The target is DNA-directed RNA polymerase subunit H from Archaea.

Target sequence: MHILQPKHTKISEKDAEELLRKMNISKAQLPKILSTDVGLPEGCNIGDIIKIDRKSGVYFRVVV

Starting nanobody, numbered sequentially along the chain: QVQLQESGGGLVQAGGSLRLSCAASGNISDIFYVGWYRQAPGKEREFVAGIDEDGHTYADSVKGRFTISRDNAKNTVYLQMNSLKPEDTAVYYCAAFNFTDLQEYWGQGTQVTVSS

In silico complex, binder last:
């Protein structure tokens, strides 16, 4: 599969809790992605945590 | 393997400024997120500020006073600390995170002491 854009995936509540605990932060302390961002998967809601897979690495955002 | 080295700590009077540096070496392409944390005596380590490729965030207690930035050419993340208060006294640690393989790397810490 050829993807020209970074893959965006909504992570589960369990995985989000583990991520936040490992980083010792709250959701409010993650960088943000707007709910209108065209890269978001279908069914995203405010407060969901999105994993972004880039060639440079893996990044996380909270939907606002 | 990634090594992190903090510098820039010291003794400063209230109202003063310090700039902390977190220099990374080793497999630095494995670092996706860098955060500053601090731990005062008898307290738990707490988040201060974080930065990744596109964004940054701050704890409420430091917003407007601290600024996180990075210089990719030097593989260094900075924490500019202005309007320092005695409550900011702590050992400051930088941490780097690689979320592909769930690796985390920590520096040794640098002491910041703010006298009244």
């Amino acid at each position: 599969m050829h993807i020209l854009q970074p893959k965006h995936t909504k992570i589960s509540e369990k995985d989000a809790e583990e991520l936040l605990r490992k980083m010792n932060i709250s959701k409010a302390q993650l960088p943000k992605i707007l709910s209108t961002d065209v890269g978001l998967p279908e069914g995203c809601n405010i407060g969901d945590i999105i994993k972004i897979d880039r060639k440079s690495g893996v990044y996380f955002r909270v939907v606002v | 393997q990634v090594q992190l080295q903090e510098s820039g700590g010291g003794l400063v009077q209230a109202g003063g400024s310090l700039r902390l540096s977190c220099a990374a070496s080793g497999n630095i392409s494995d670092i996706f997120y860098v955060g500053w944390y601090r731990q005062a005596p008898g307290k738990e380590r707490e988040f201060v500020a974080g930065i990744d490729e596109d964004g940054h965030t701050y704890a409420d207690s430091v917003k407007g006073r601290f600024t996180i930035s990075r210089d990719n050419a030097k593989n260094t993340v900075y924490l500019q600390m202005n309007s320092l208060k005695p409550e900011d006294t702590a050992v400051y640690y930088c941490a780097a995170f690689n979320f592909t393989d769930l690796q985390e790397y920590w520096g040794q810490g640098t002491q910041v002491t703010v006298s009244s």

All structures and binding effects described here are computed, not measured.

## Variant 1: F97L

Binder Phe97, in CDR3, rests against target Met23. F97L renders the binder less sticky in the prediction, so the starting design remains the incumbent, the best design so far. The variant has no reliable pose, but leucine may cover the methionine less well than a flat ring does.

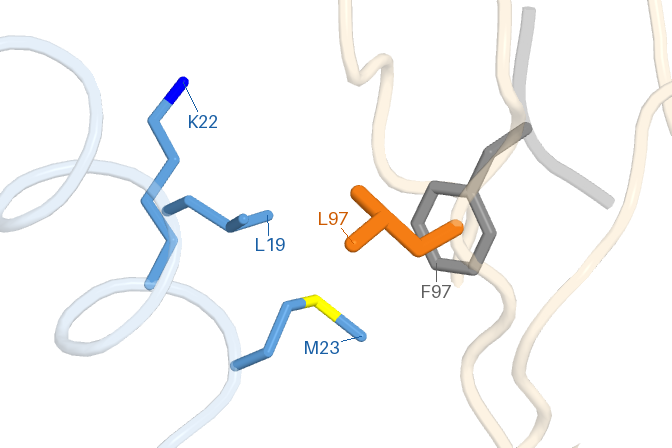
F97L beside target Leu19, Lys22 and Met23, with the old side chain gray, the new one orange and target residues blue. Dashes in these pictures mark polar contacts in a single prediction; the text follows the consensus of the predictions, so the two can differ.

## Variant 2: G55W

Binder Gly55, in CDR2, only grazes target Pro31 and Arg61. The binder carrying G55W shows essentially no change in predicted affinity, and the incumbent stays. The modelled placement is too uncertain to show what the tryptophan touches.

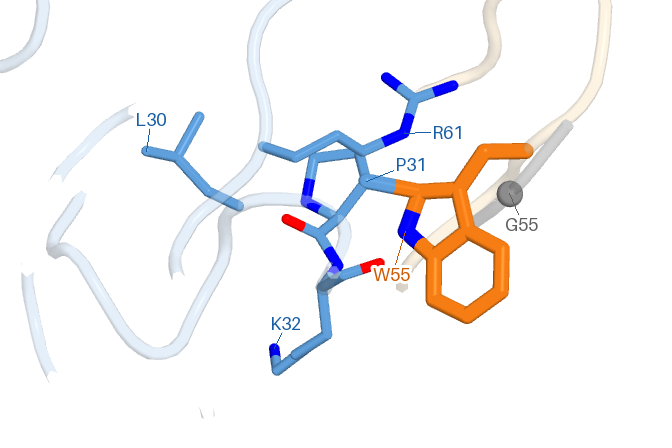
G55W with target Leu30, Pro31, Lys32 and Arg61.

## Variant 3: L102D

Binder Leu102, in CDR3, lies against Lys22 on a target helix. L102D is predicted to stabilize binding and is carried forward. Asp102 forms a salt bridge with Lys22, so matching the lysine's charge probably pays more than nonpolar contact alone. Binder Phe97 also gains contact with Lys22, while binder Phe32 loses target Val58.

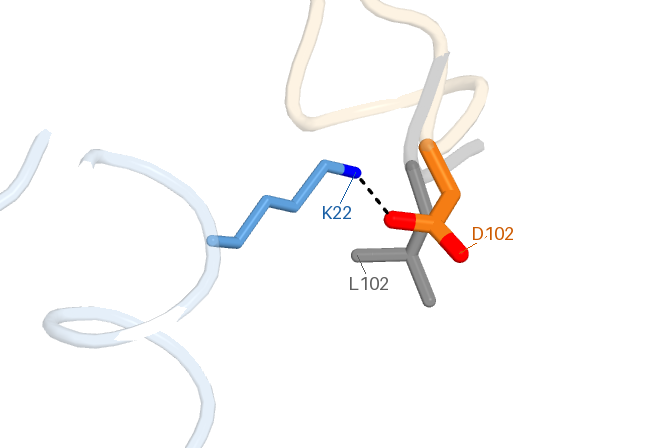
L102D beside target Lys22.

## Variant 4: F97G

Binder Phe97 now touches both Lys22 and Met23 of the target. The computed effect of F97G on binding is a large reduction, and the incumbent stands. No dependable pose emerges, though removing the side chain presumably leaves a gap against the helix.

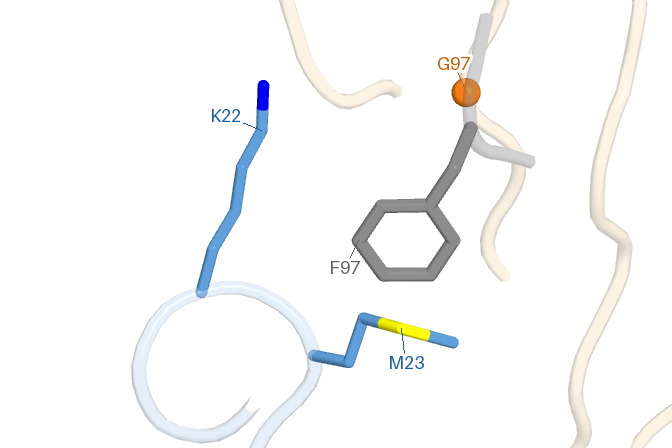
F97G, overlaid on the earlier design's pose, with target Lys22 and Met23.

## Variant 5: E53L, D102S, E104Q

Binder Glu53, in CDR2, forms a salt bridge with target Arg54 and hydrogen bonds with target Ser56 and Tyr59. In CDR3, Asp102 pairs with target Lys22, which Glu104 only brushes. Per the model, E53L, D102S and E104Q together probably lower affinity, and they are dropped. Leu53 lies against Arg54 and Tyr59 without polar bonds, and Ser102 and Gln104 hardly reach Lys22. Losing two salt bridges is a plausible cause, but the mutations cannot be judged separately.

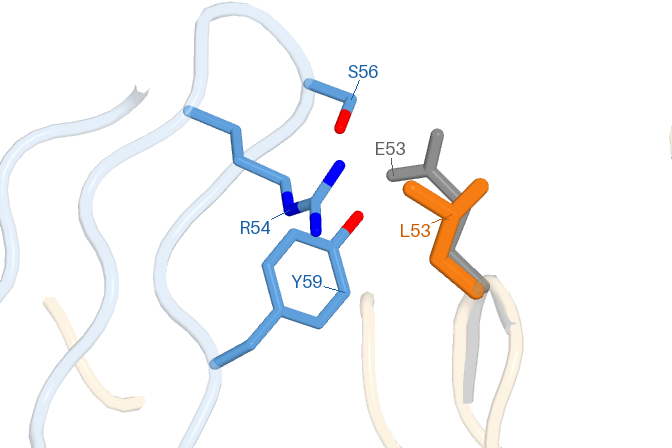
E53L with target Arg54, Ser56 and Tyr59.

## Variant 6: F97Y

F97Y adds a hydroxyl to the binder ring that covers target Lys22 and Met23. With it in place, predicted binding is much weaker than for the incumbent, which is retained. The pose is unresolved, but the site may lack room or a hydrogen-bond partner for the hydroxyl.

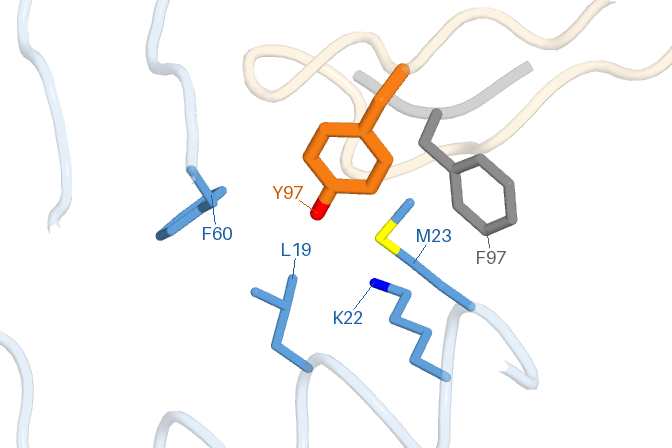
F97Y with target Leu19, Lys22, Met23 and Phe60.

## Variant 7: D52E

Binder Asp52, in CDR2, sits against target Tyr59 and forms a salt bridge with target Arg61. D52E makes the modelled binder less sticky and is discarded. There is no trustworthy pose, but since the charge is preserved, the extra methylene may misplace the carboxylate.

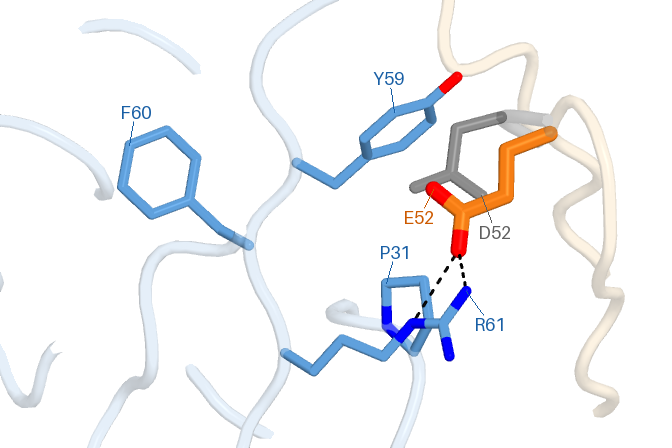
D52E with target Pro31, Tyr59, Phe60 and Arg61.

## Variant 8: G55A

Binder Gly55 makes only glancing contact with target Pro31 and Arg61. The binder carrying G55A shows a gain in predicted affinity and becomes the incumbent. The new methyl rests on Pro31, plausibly adding a snug nonpolar contact that the much larger tryptophan may be unable to match. Binder Phe32 regains target Val58, although binder Tyr33 loses Pro31 and binder Thr57 loses a hydrogen bond to target Lys32.

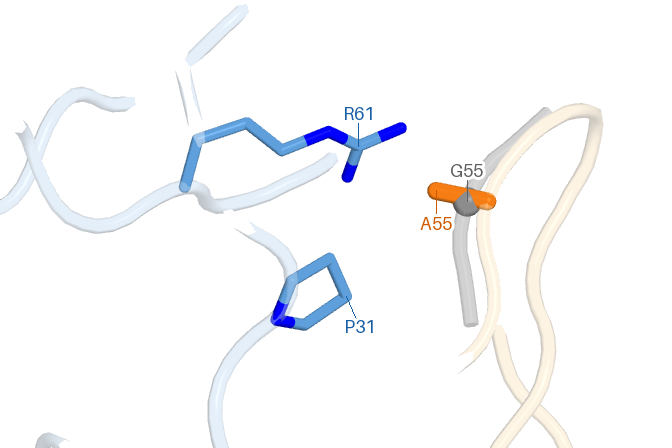
G55A beside target Pro31 and Arg61.

## Variant 9: T57A

Binder Thr57, in CDR2, lies along target Gln29, Leu30 and Pro31. T57A is computed to destabilize binding and is not kept. Ala57 touches the same three residues and binder Tyr33 regains Pro31, so the contacts do not explain the loss.

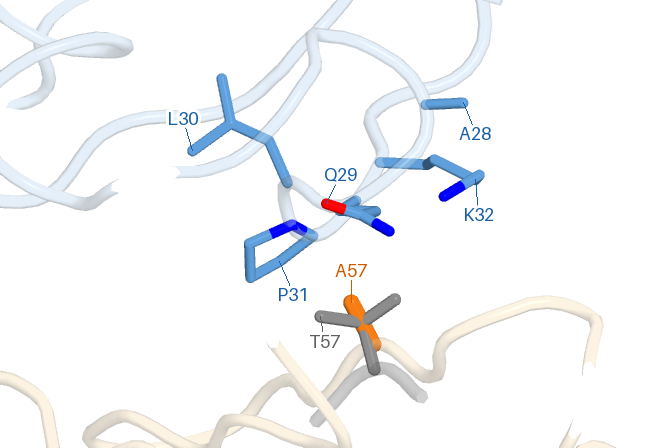
T57A with target Ala28, Gln29, Leu30, Pro31 and Lys32.

## Variant 10: E104W

Binder Glu104 sits at the margin of target Lys22. The predicted effect of E104W is a large reduction in binding, leaving the incumbent unchanged. The variant cannot be placed with confidence, but a bulky indole may crowd the binder's approach to the helix.

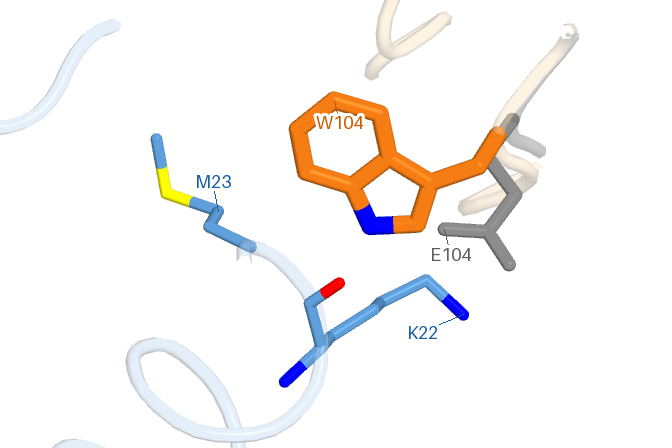
E104W, overlaid on the earlier design's pose, with target Lys22 and Met23.

## Variant 11: Y33W, H56T, E104Q

Binder Tyr33, in CDR1, contacts target Met23; His56, in CDR2, has no lasting target contact; and Glu104 skims target Lys22. Per the model, Y33W, H56T and E104Q together probably boost affinity, and all three are carried forward. Trp33 stays on Met23, Thr56 remains uninvolved, and Gln104 hydrogen bonds to the backbone of Lys22. An amide can donate to a backbone carbonyl where a carboxylate cannot, and the larger ring may cover Met23 better. Neither contribution is isolated, and E104Q also appears in the unfavorable variant 5.

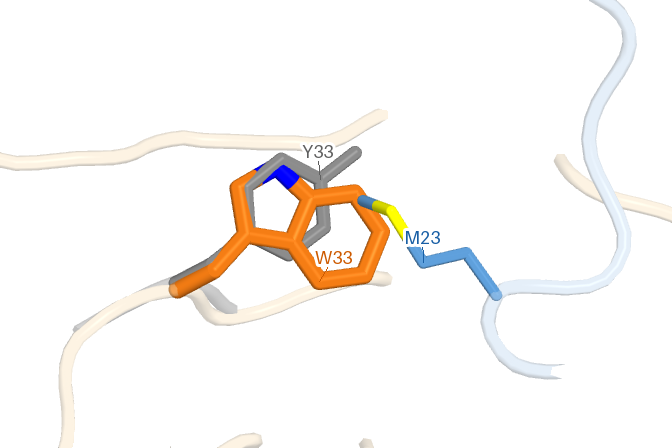
Y33W beside target Met23.

## Variant 12: S29Q, F32W, Y58V

In CDR1, binder Ser29 grazes target Ser56 and Phe32 rests on target Gly57 and Val58; in CDR2, binder Tyr58 brushes target Gln29. With S29Q, F32W and Y58V in place, predicted binding is far weaker, and the set is rejected. Trp32 keeps the phenylalanine's partners, but binder Gln29 and Val58 make no stable contact. Binder Tyr37 stops packing against target Met23, and binder Glu53 loses its salt bridge to target Arg54. This suggests a wider shift that cannot be assigned to one mutation.

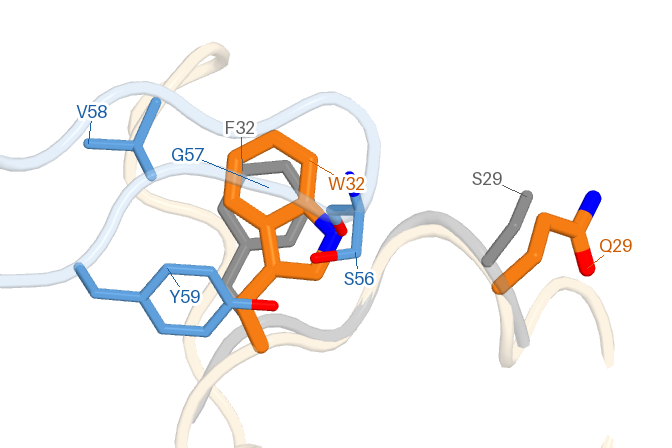
F32W and S29Q with target Ser56, Gly57, Val58 and Tyr59.

## Variant 13: F97I

Binder Phe97 spans target Lys22 and Met23. F97I leaves the binder less sticky in the model, so the incumbent holds. Ile97 retains Met23 but loses Lys22, suggesting that, as with leucine, hydrophobicity cannot replace the ring's reach and shape.

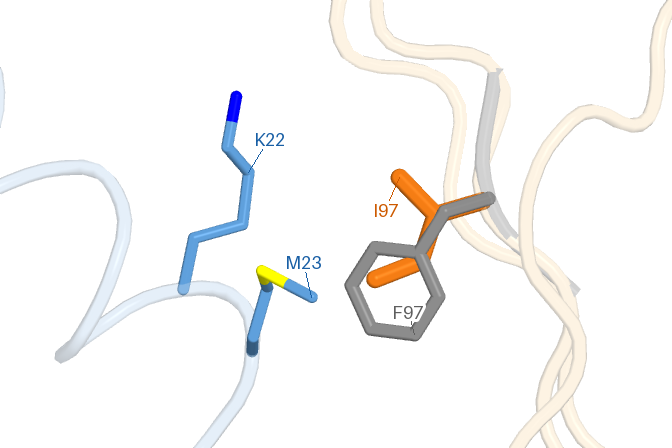
F97I beside target Lys22 and Met23.

## Variant 14: F97K

F97K puts a positive charge in place of the same binder ring on target Lys22 and Met23. This binder shows a large loss of predicted affinity and is set aside. No credible pose results, but lysine would be expected to repel Lys22 and to suit the nonpolar Met23 poorly.

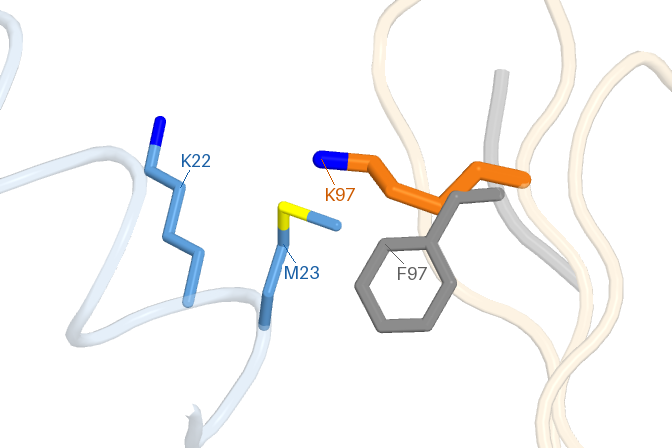
F97K, overlaid on the earlier design's pose, with target Lys22 and Met23.

## Variant 15: F99L, D102S, Q104L

Binder Phe99, in CDR3, joins target helix residues Leu19 and Met23 to strand residues Val58 and Phe60. Binder Asp102 and Gln104 bond to the side chain and backbone of target Lys22, respectively. F99L, D102S and Q104L together are predicted to destabilize binding severely, and the incumbent remains. Leu99 reaches only Val58 and Phe60, Ser102 touches Lys22 without a salt bridge, and Leu104 trades its hydrogen bond for contact with Met23. The binder also loses its Arg45 hydrogen bond to target Asn24 and its Glu53 salt bridge to target Arg54. The losses probably combine, though their shares are unknown.

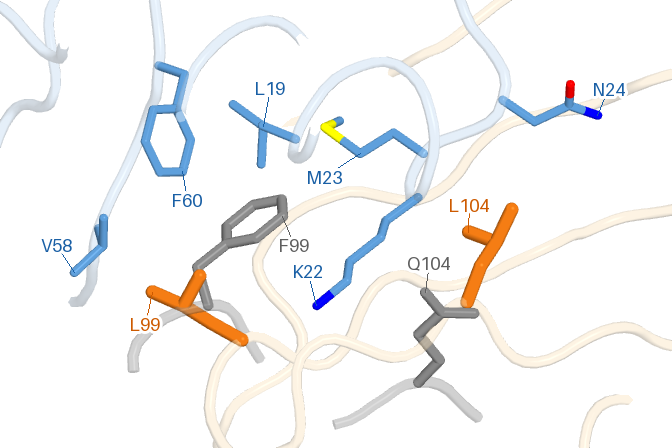
F99L and Q104L with target Leu19, Lys22, Met23, Asn24, Val58 and Phe60.

## Variant 16: F99M

Binder Phe99 occupies the nonpolar patch formed by target Leu19, Met23, Val58 and Phe60. The modelled effect of F99M on binding is a large reduction, and it is not adopted. Met99 keeps only Leu19 and Phe60, and binder Glu53 again loses its salt bridge to target Arg54. A slender, flexible chain probably cannot fill the patch as a ring does.

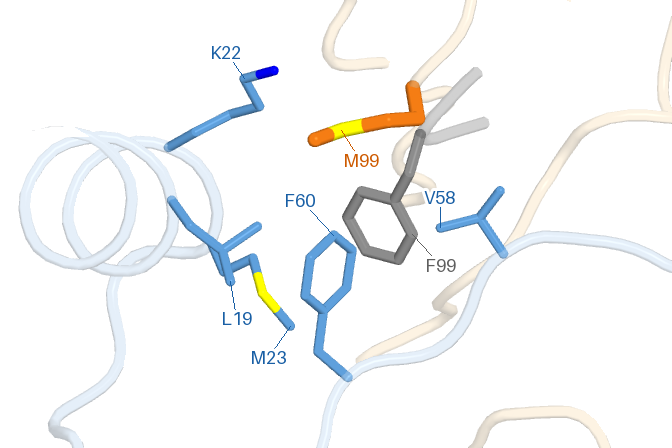
F99M with target Leu19, Lys22, Met23, Val58 and Phe60.

## Final design

The best design is variant 11, which carries Y33W, G55A, H56T, L102D and E104Q. Its predicted binding is far better than that of the starting nanobody, and its modelled interface is moderately confident.

Final sequence: QVQLQESGGGLVQAGGSLRLSCAASGNISDIFWVGWYRQAPGKEREFVAGIDEDATTYADSVKGRFTISRDNAKNTVYLQMNSLKPEDTAVYYCAAFNFTDDQQYWGQGTQVTVSS

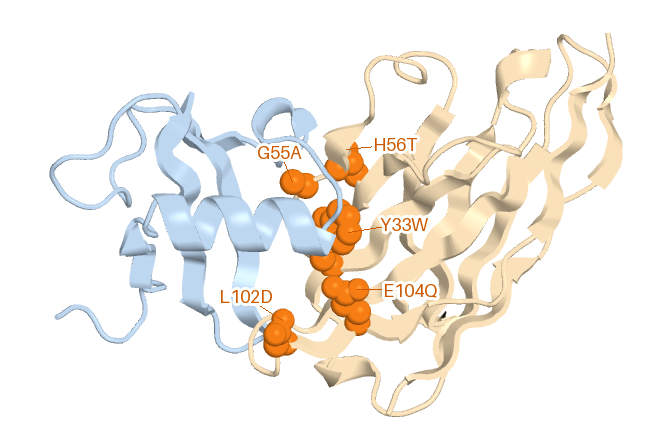
The final complex, with the target pale blue, the binder pale orange and side chains that differ from the start as orange spheres.

## What the target wants

The predictions favor aromatic cover around target Met23, with phenylalanine at binder positions 97 and 99. Every replacement tried at 97 fares worse, even tyrosine, as does methionine at 99. Binder Trp33, Tyr37 and Phe47 extend the contact across Met23, Asn24, Ile25 and Gln29 of the target, and Phe32 covers target Gly57 and Val58, although none of these is tested alone.

The target's basic residues call for acidic partners: binder Asp102 for Lys22, Asp52 for Arg61, and Glu53 and Asp54 for Arg54. Near target Pro31, the predictions favor alanine at binder position 55 and threonine at 57. Glutamine at 104 offers a hydrogen bond to the Lys22 backbone, with support only from a combined change.

The computed results argue against replacing either CDR3 phenylalanine, placing positive charge at 97 or tryptophan at 104, lengthening Asp52, and giving up the salt bridges.